# Fitting a Minibinder to Acidic Loops and Nonpolar Patches

How does a binder grip a surface where acidic side chains lie beside greasy ones? Covering a nonpolar patch releases water favorably, but covering a carboxylate is costly unless new hydrogen bonds replace the lost water. A bacterial DUF2442 domain-containing protein poses this problem to a 93-residue minibinder. All structures and outcomes here are computed, with no measured affinities behind them.

Target sequence: MVAWKVESLRPLPGYRLEVTFADGLRGIVDLSDVPHVGVFASWADPAYFERVTVNPVTKTACWPNGEDVAPDAMYDEVKQRQASAA

Starting binder: MSLEEVAKKLERAIELAERIRESPNEEDKKELLSLAEAVYFAMLARGLPNGHAASAGSTAKRIKKSPNPDPDEIDYLILVLKLDYAMVKELMQ

Here is the predicted structure of the unmutated complex.
């Protein structure tokens, strides 16, 4: 089983996502450091960022213009945050 | 690198991932990782969607580190490589 497949997600203010993964891990992914250029230029509008959905094929975060975020990178960020908080 | 070159690298990467799926070996793993990394940087440089390519690279690293790679991770790698290949082929038209 690939643990980092995204089951659900909720956009939060400040270019953050609350993500629940296939293994039940849940946490916050912070995307505020992504420059709004190139493929991510549309993120300059915060309302556009809120249109994120789970890609039904890859089970990761995706946006209407085809932008995506690596699900295993998101999983590692959540794991790292929880390990640091312990 | 050209889109044609990216497509050829993706074809080879898919072939290697399928070979590793049947029988892992270190030479195939090394070449797979090199190809996945090259594709990722090409996607980044071209301003293309690169999340699948990033996952392919990190998955290739995990496969290389494991003597018995998880077949579900290999299957995921093949999926995202094929999706990137389809995208690149469409852009070439």

Initially, binder G51 and H52 hydrogen-bond to target D68, while binder S55, S58 and R62 engage target D72. The binder's fourth helix rests against target M1, W4 and V57. Each trial changes binder residues in the working design, the best so far, and is judged against it.

## The binding loop and its neighboring helices

Q: Is the S55N+Y76I variant predicted to bind the target more tightly than the starting design?

A: No, far more weakly, and no reliable pose emerges. Loop residue S55 originally hydrogen-bonds to target D72, and Y76 in helix 4 lies against target W4. Altered hydrogen-bond geometry or the missing aromatic ring could be responsible. The starting design stays.

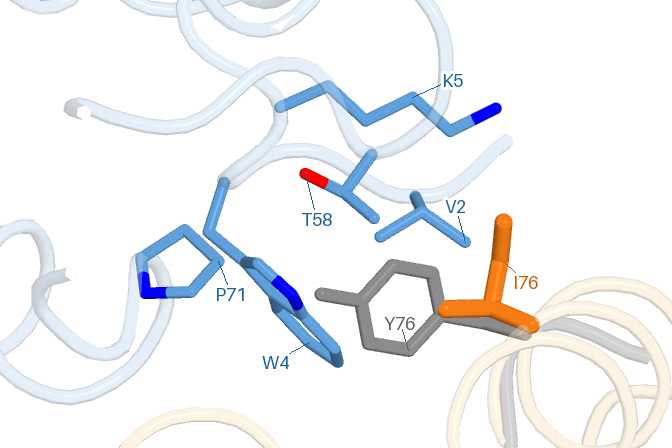
Y76I is overlaid on the earlier pose near target V2, W4, T58 and P71, with the old side chain gray, the new orange and target residues blue. Dashes in these pictures mark polar contacts in a single prediction; the text goes by what most predictions agree on, which may be fewer bonds.

Q: Does V80T+D84E make this a weaker binder?

A: Yes, a far weaker one by prediction, so the pair is dropped. Neither helix 4 position has a steady target contact beforehand, and the variant cannot be placed reliably, so contacts do not explain the loss.

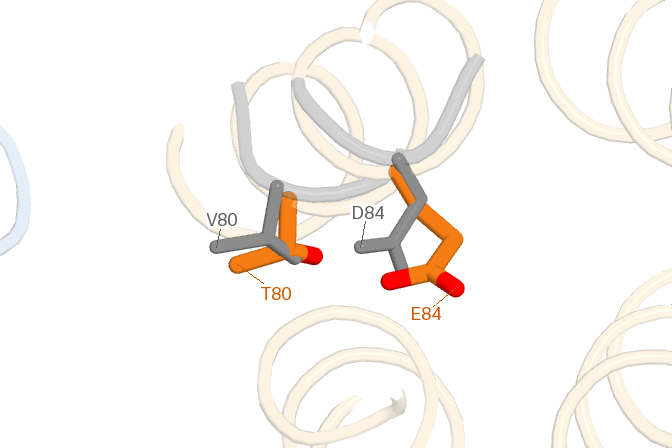
V80T+D84E is overlaid on the earlier pose, with no target residue close enough to draw.

Q: Is E37R+G51F tolerated without loss of affinity?

A: No, predicted affinity falls sharply, and the pose becomes uncertain. E37 in helix 2 has no steady target partner, but the G51 backbone bonds to target D68. A phenyl ring may crowd a loop that suits glycine. Neither change is kept.

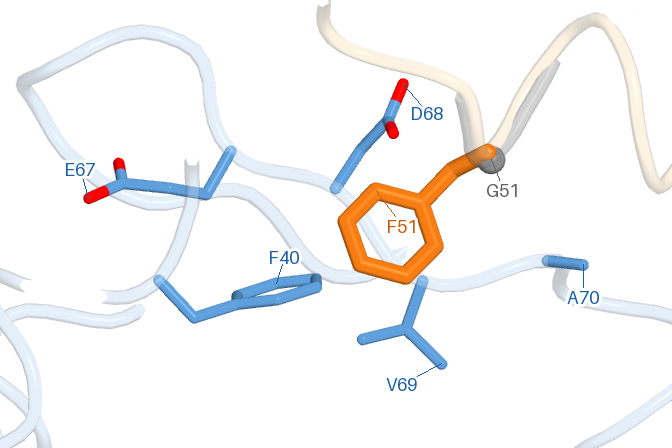
G51F is overlaid on the earlier pose near target F40, E67, D68 and V69.

Q: Does E37S+H52Q affect how the binder binds?

A: It seems to: predicted binding improves, and this becomes the working design. Position 37 still makes no steady contact. Q52 lies against target T58 as histidine did, but its hydrogen bond to target D68 comes from the backbone. Flexible glutamine may seat the loop better, though neither change is tested alone.

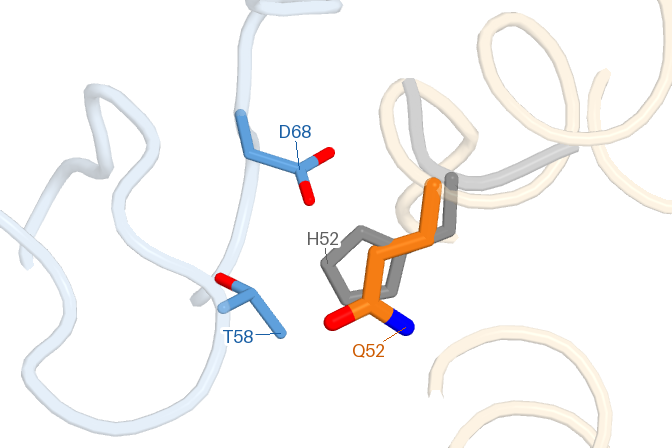
H52Q appears with target T58 and D68.

## Around target W4, V57 and T58

Q: Does E73L+L83F render the binder less effective?

A: Yes, it is predicted to be much less effective and is set aside. Beforehand, these helix 4 residues only graze the target, E73 at V2 and W4, L83 at V57 and T58. Without a trustworthy new pose, the cause remains open.

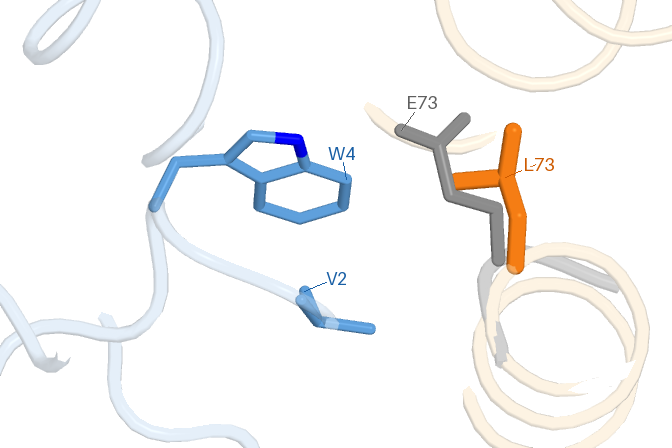
E73L is overlaid on the earlier pose beside target V2 and W4.

Q: True or false: Q52N+T59Y costs the binder some of its binding.

A: True, much predicted binding is lost, along with any dependable pose. Asparagine may be too short to reproduce Q52's fit against target T58. Tyrosine may be too large where T59, in helix 3, brushes target W4 and D72. The working design stands.

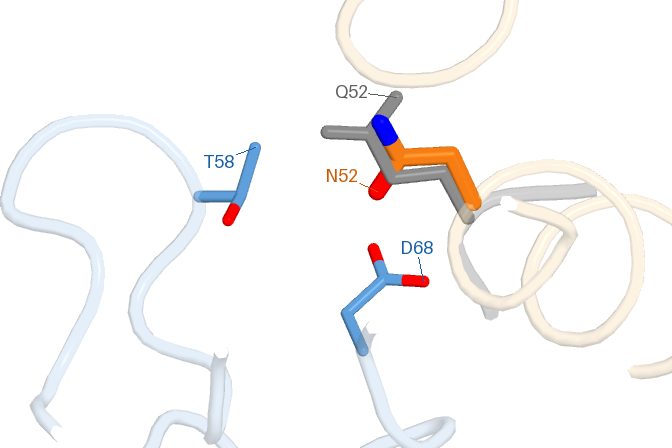
Q52N is overlaid on the earlier pose beside target T58 and D68.

Q: Does the L48N+E73W variant bind more tightly than the working design?

A: No, computed binding is far weaker, and the pair is discarded. Loop residue L48 only skims target V39, as E73 does target V2 and W4. These faint contacts explain little, and the variant's placement is unresolved.

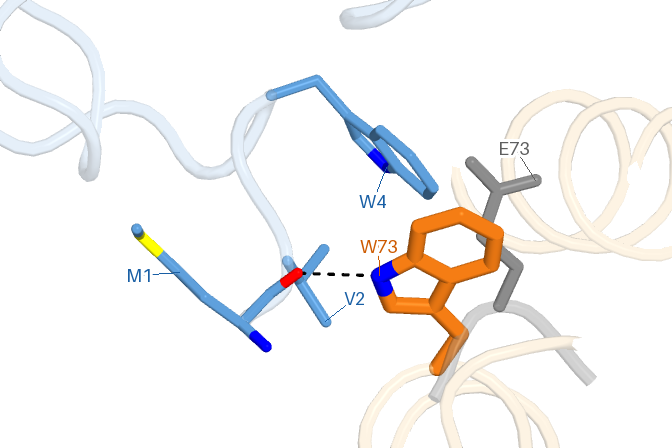
E73W appears with target M1, V2 and W4.

Q: Might K61E+L83F make this a weaker binder?

A: Not weaker; predicted to be stronger, in fact, and both changes carry forward. Position 61 in helix 3 has no steady contact either way. F83 packs against target N55, V57 and T58, suggesting that its ring fills space leucine hardly reaches. Binder Q52 gains hydrogen bonds to target T58 and T60, although R62 loses packing against target D72. The earlier loss with L83F now points toward E73L, without proving it responsible.

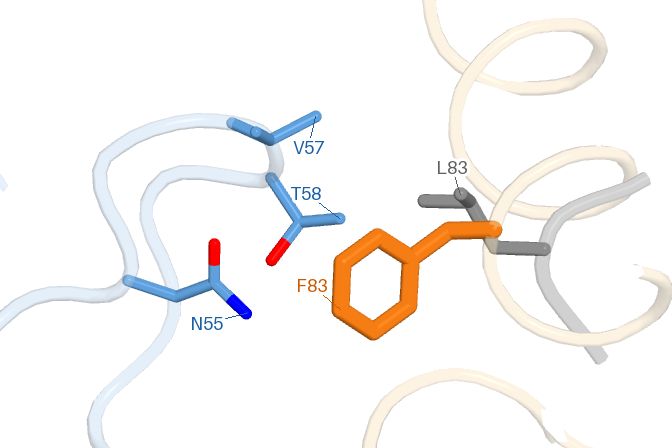
L83F appears with target N55, V57 and T58.

Q: Can the binder accept L48H+E73Y without losing affinity?

A: No, modelled affinity drops steeply, so neither is retained. H48, like leucine, barely reaches target V39. Y73 keeps the packing on target W4, adds V2 and bonds to the A3 backbone. However, binder R62 loses its salt bridge to target D72, and binder N50 its backbone bond to target D68. These losses may outweigh the gains.

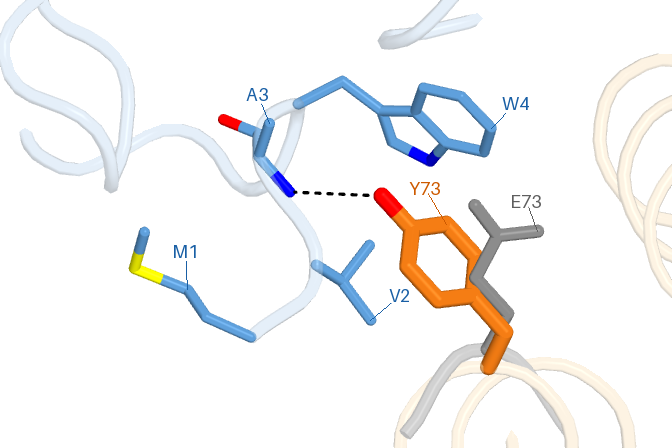
E73Y appears with target M1, V2, A3 and W4.

## The loop facing target G66 and D68

Q: Does G47P+G51I have any effect on binding?

A: Apparently so: predicted binding weakens, and the working design is unchanged. P47 packs more closely on target V39, but I51 loses glycine's backbone bond to target D68. Binder N50 also releases that aspartate, while binder A54 gains a bond to it. Replacing flexible glycines with such constrained residues may distort the loop.

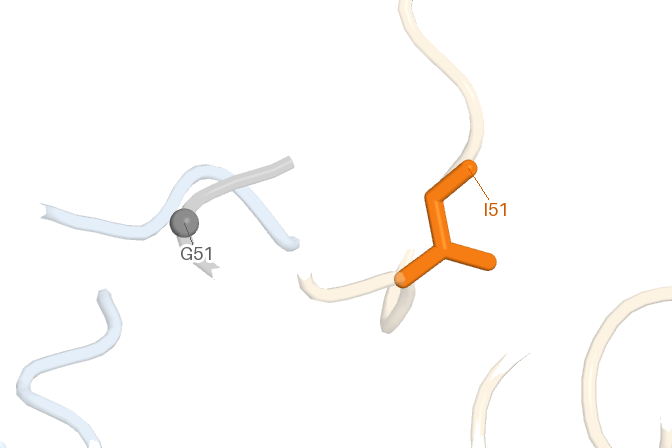
G51I is shown with the old binder overlaid on the new pose and no target residue close enough to draw.

Q: Does Q52Y+L79M leave the binder less effective?

A: Yes, far less by prediction, with no convincing pose, and both are dropped. Q52 hydrogen-bonds to target T58, T60 and D68, an arrangement that bulky tyrosine may disrupt. Methionine could also disturb the packing of L79, in helix 4, against target V57.

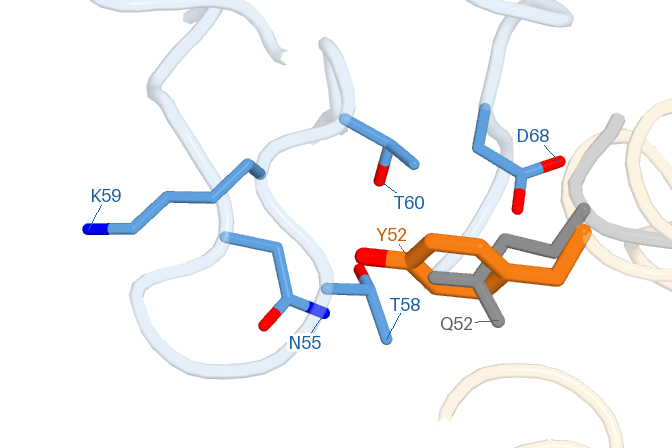
Q52Y is overlaid on the earlier pose near target N55, T58, T60 and D68.

Q: True or false: G47L+N50Q sacrifices some binding.

A: False; predicted binding increases, giving a new working design. L47 packs against target G66, while Q50 gives up the backbone bond to target D68. The pose shifts: binder G51 also releases D68, and binder Y40 in helix 2 now packs against it and bonds to its side chain and backbone. A tyrosine hydroxyl suits a carboxylate, so the gain may come from this rearrangement.

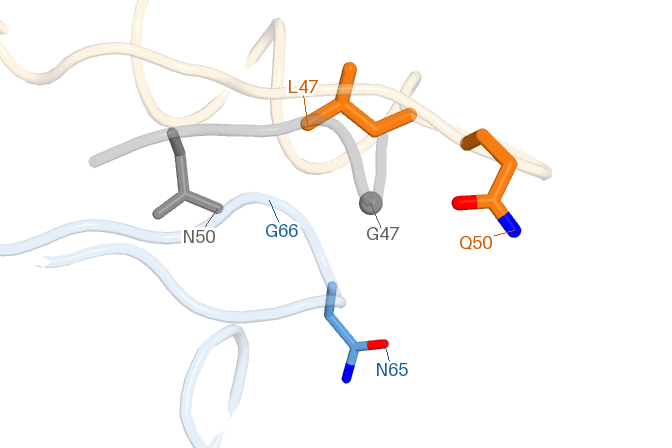
G47L+N50Q appears near target N65 and G66, with the old binder overlaid on the new pose.

Q: Does the F41K+Q52P variant hold the target more tightly?

A: No, expected binding is far weaker, and it is not adopted. In helix 2, K41 loses phenylalanine's nonpolar contact with target V39. Q52, by now against target C62 and bonded to the G66 backbone, becomes a proline that cannot donate hydrogen bonds and lies against target T58. The pose moves, and binder Y40 loses target D68.

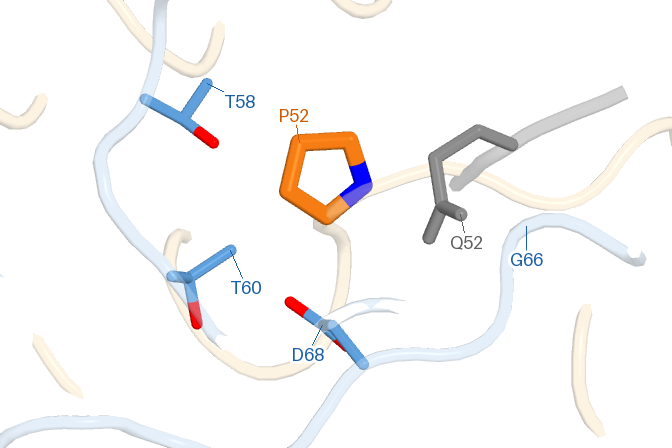
Q52P appears near target T58, T60, G66 and D68, with the old binder overlaid on the new pose.

## The helices facing target D72 and V57

Q: Would T59F+F83L weaken the binder?

A: Yes, greatly in the prediction, which finds no secure pose. Phenylalanine cannot supply T59's present hydrogen bond to target D72, and leucine offers less surface than F83 to target V57 and T58. Either could matter; neither is kept.

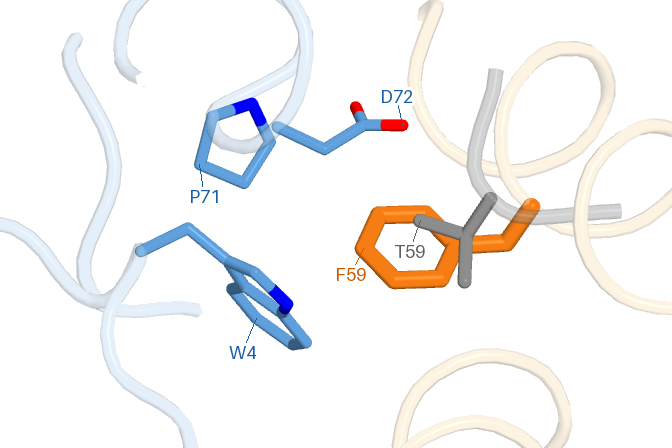
T59F appears with target W4, P71 and D72.

Q: Is Q52R+T59I tolerated with affinity intact?

A: No, predicted affinity falls heavily, the placement is doubtful, and the working design stays. Isoleucine keeps threonine's branching but lacks a hydroxyl for target D72. Arginine, despite the acidic surroundings, may not fit glutamine's place against target C62 and G66.

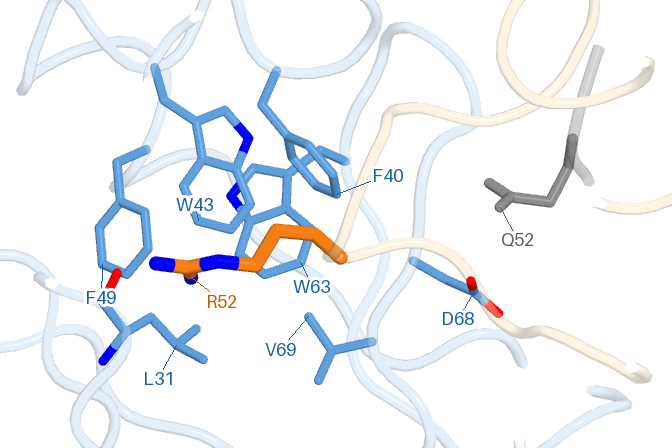
Q52R is overlaid on the earlier pose near target F40, W63, D68 and V69.

Q: Does L79I+F83S alter binding?

A: It seems to: computed binding weakens greatly, and the pair is rejected. Both original residues cover target V57 and T58, whereas I79 retains only V57 and small, polar S83 scarcely reaches T58. The pose shifts and binder Y40 leaves target D68, suggesting that this packing supports distant contacts.

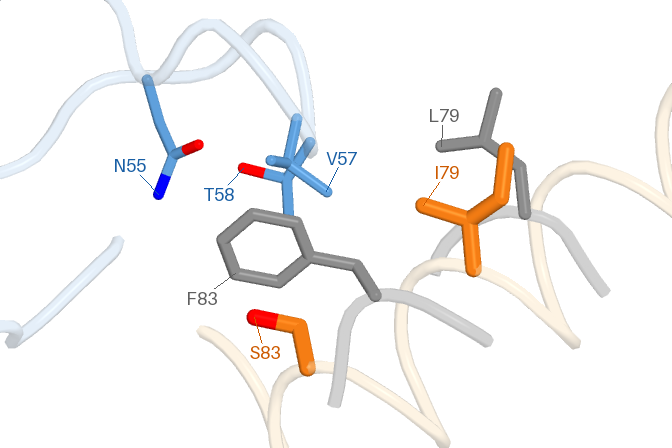
L79I+F83S appears with target N55, V57 and T58.

## The whole interface

The best design carries E37S+G47L+N50Q+H52Q+K61E+L83F. It is predicted to bind far better than the start, with a confidently modelled interface.

Final binder: MSLEEVAKKLERAIELAERIRESPNEEDKKELLSLASAVYFAMLARLLPQGQAASAGSTAERIKKSPNPDPDEIDYLILVLKFDYAMVKELMQ

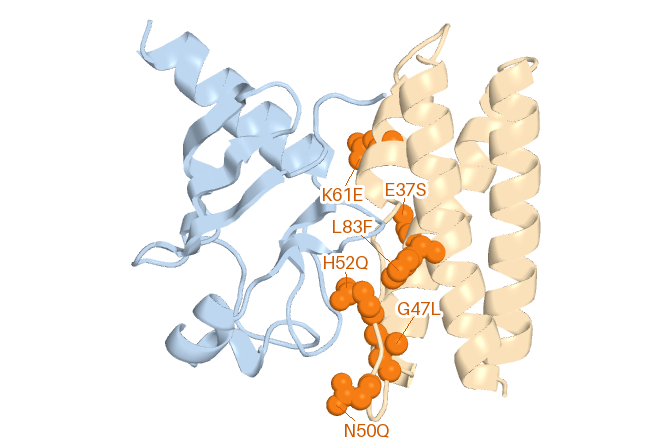
The final complex shows the target in pale blue and the binder in pale orange, with side chains that differ from the start as orange spheres.

What does this target want? The predictions favor hydrogen-bond donors and positive charge placed precisely at its acids: binder Y40 and S55 at target D68, binder S58 and T59 at target D72, and binder R62 bridging target D72 and D76. Binder Q52 and A53 satisfy the backbone of target G66.

Around these, they favor aromatic and aliphatic packing: binder F41 and L44 on target V39, L47 on target G66, Y76 on target V2, W4, T58 and P71, and L79 and F83 on target V57 and T58. The binder's own D72 and E73 meet target M1 and W4, respectively.

They disfavor bulk at binder position 51, departures from glutamine at 52, loss of the hydroxyl at 59, leucine or aromatics at 73, and smaller side chains at 76 or 83. Because every change is tested with a partner, each of these preferences remains an inference.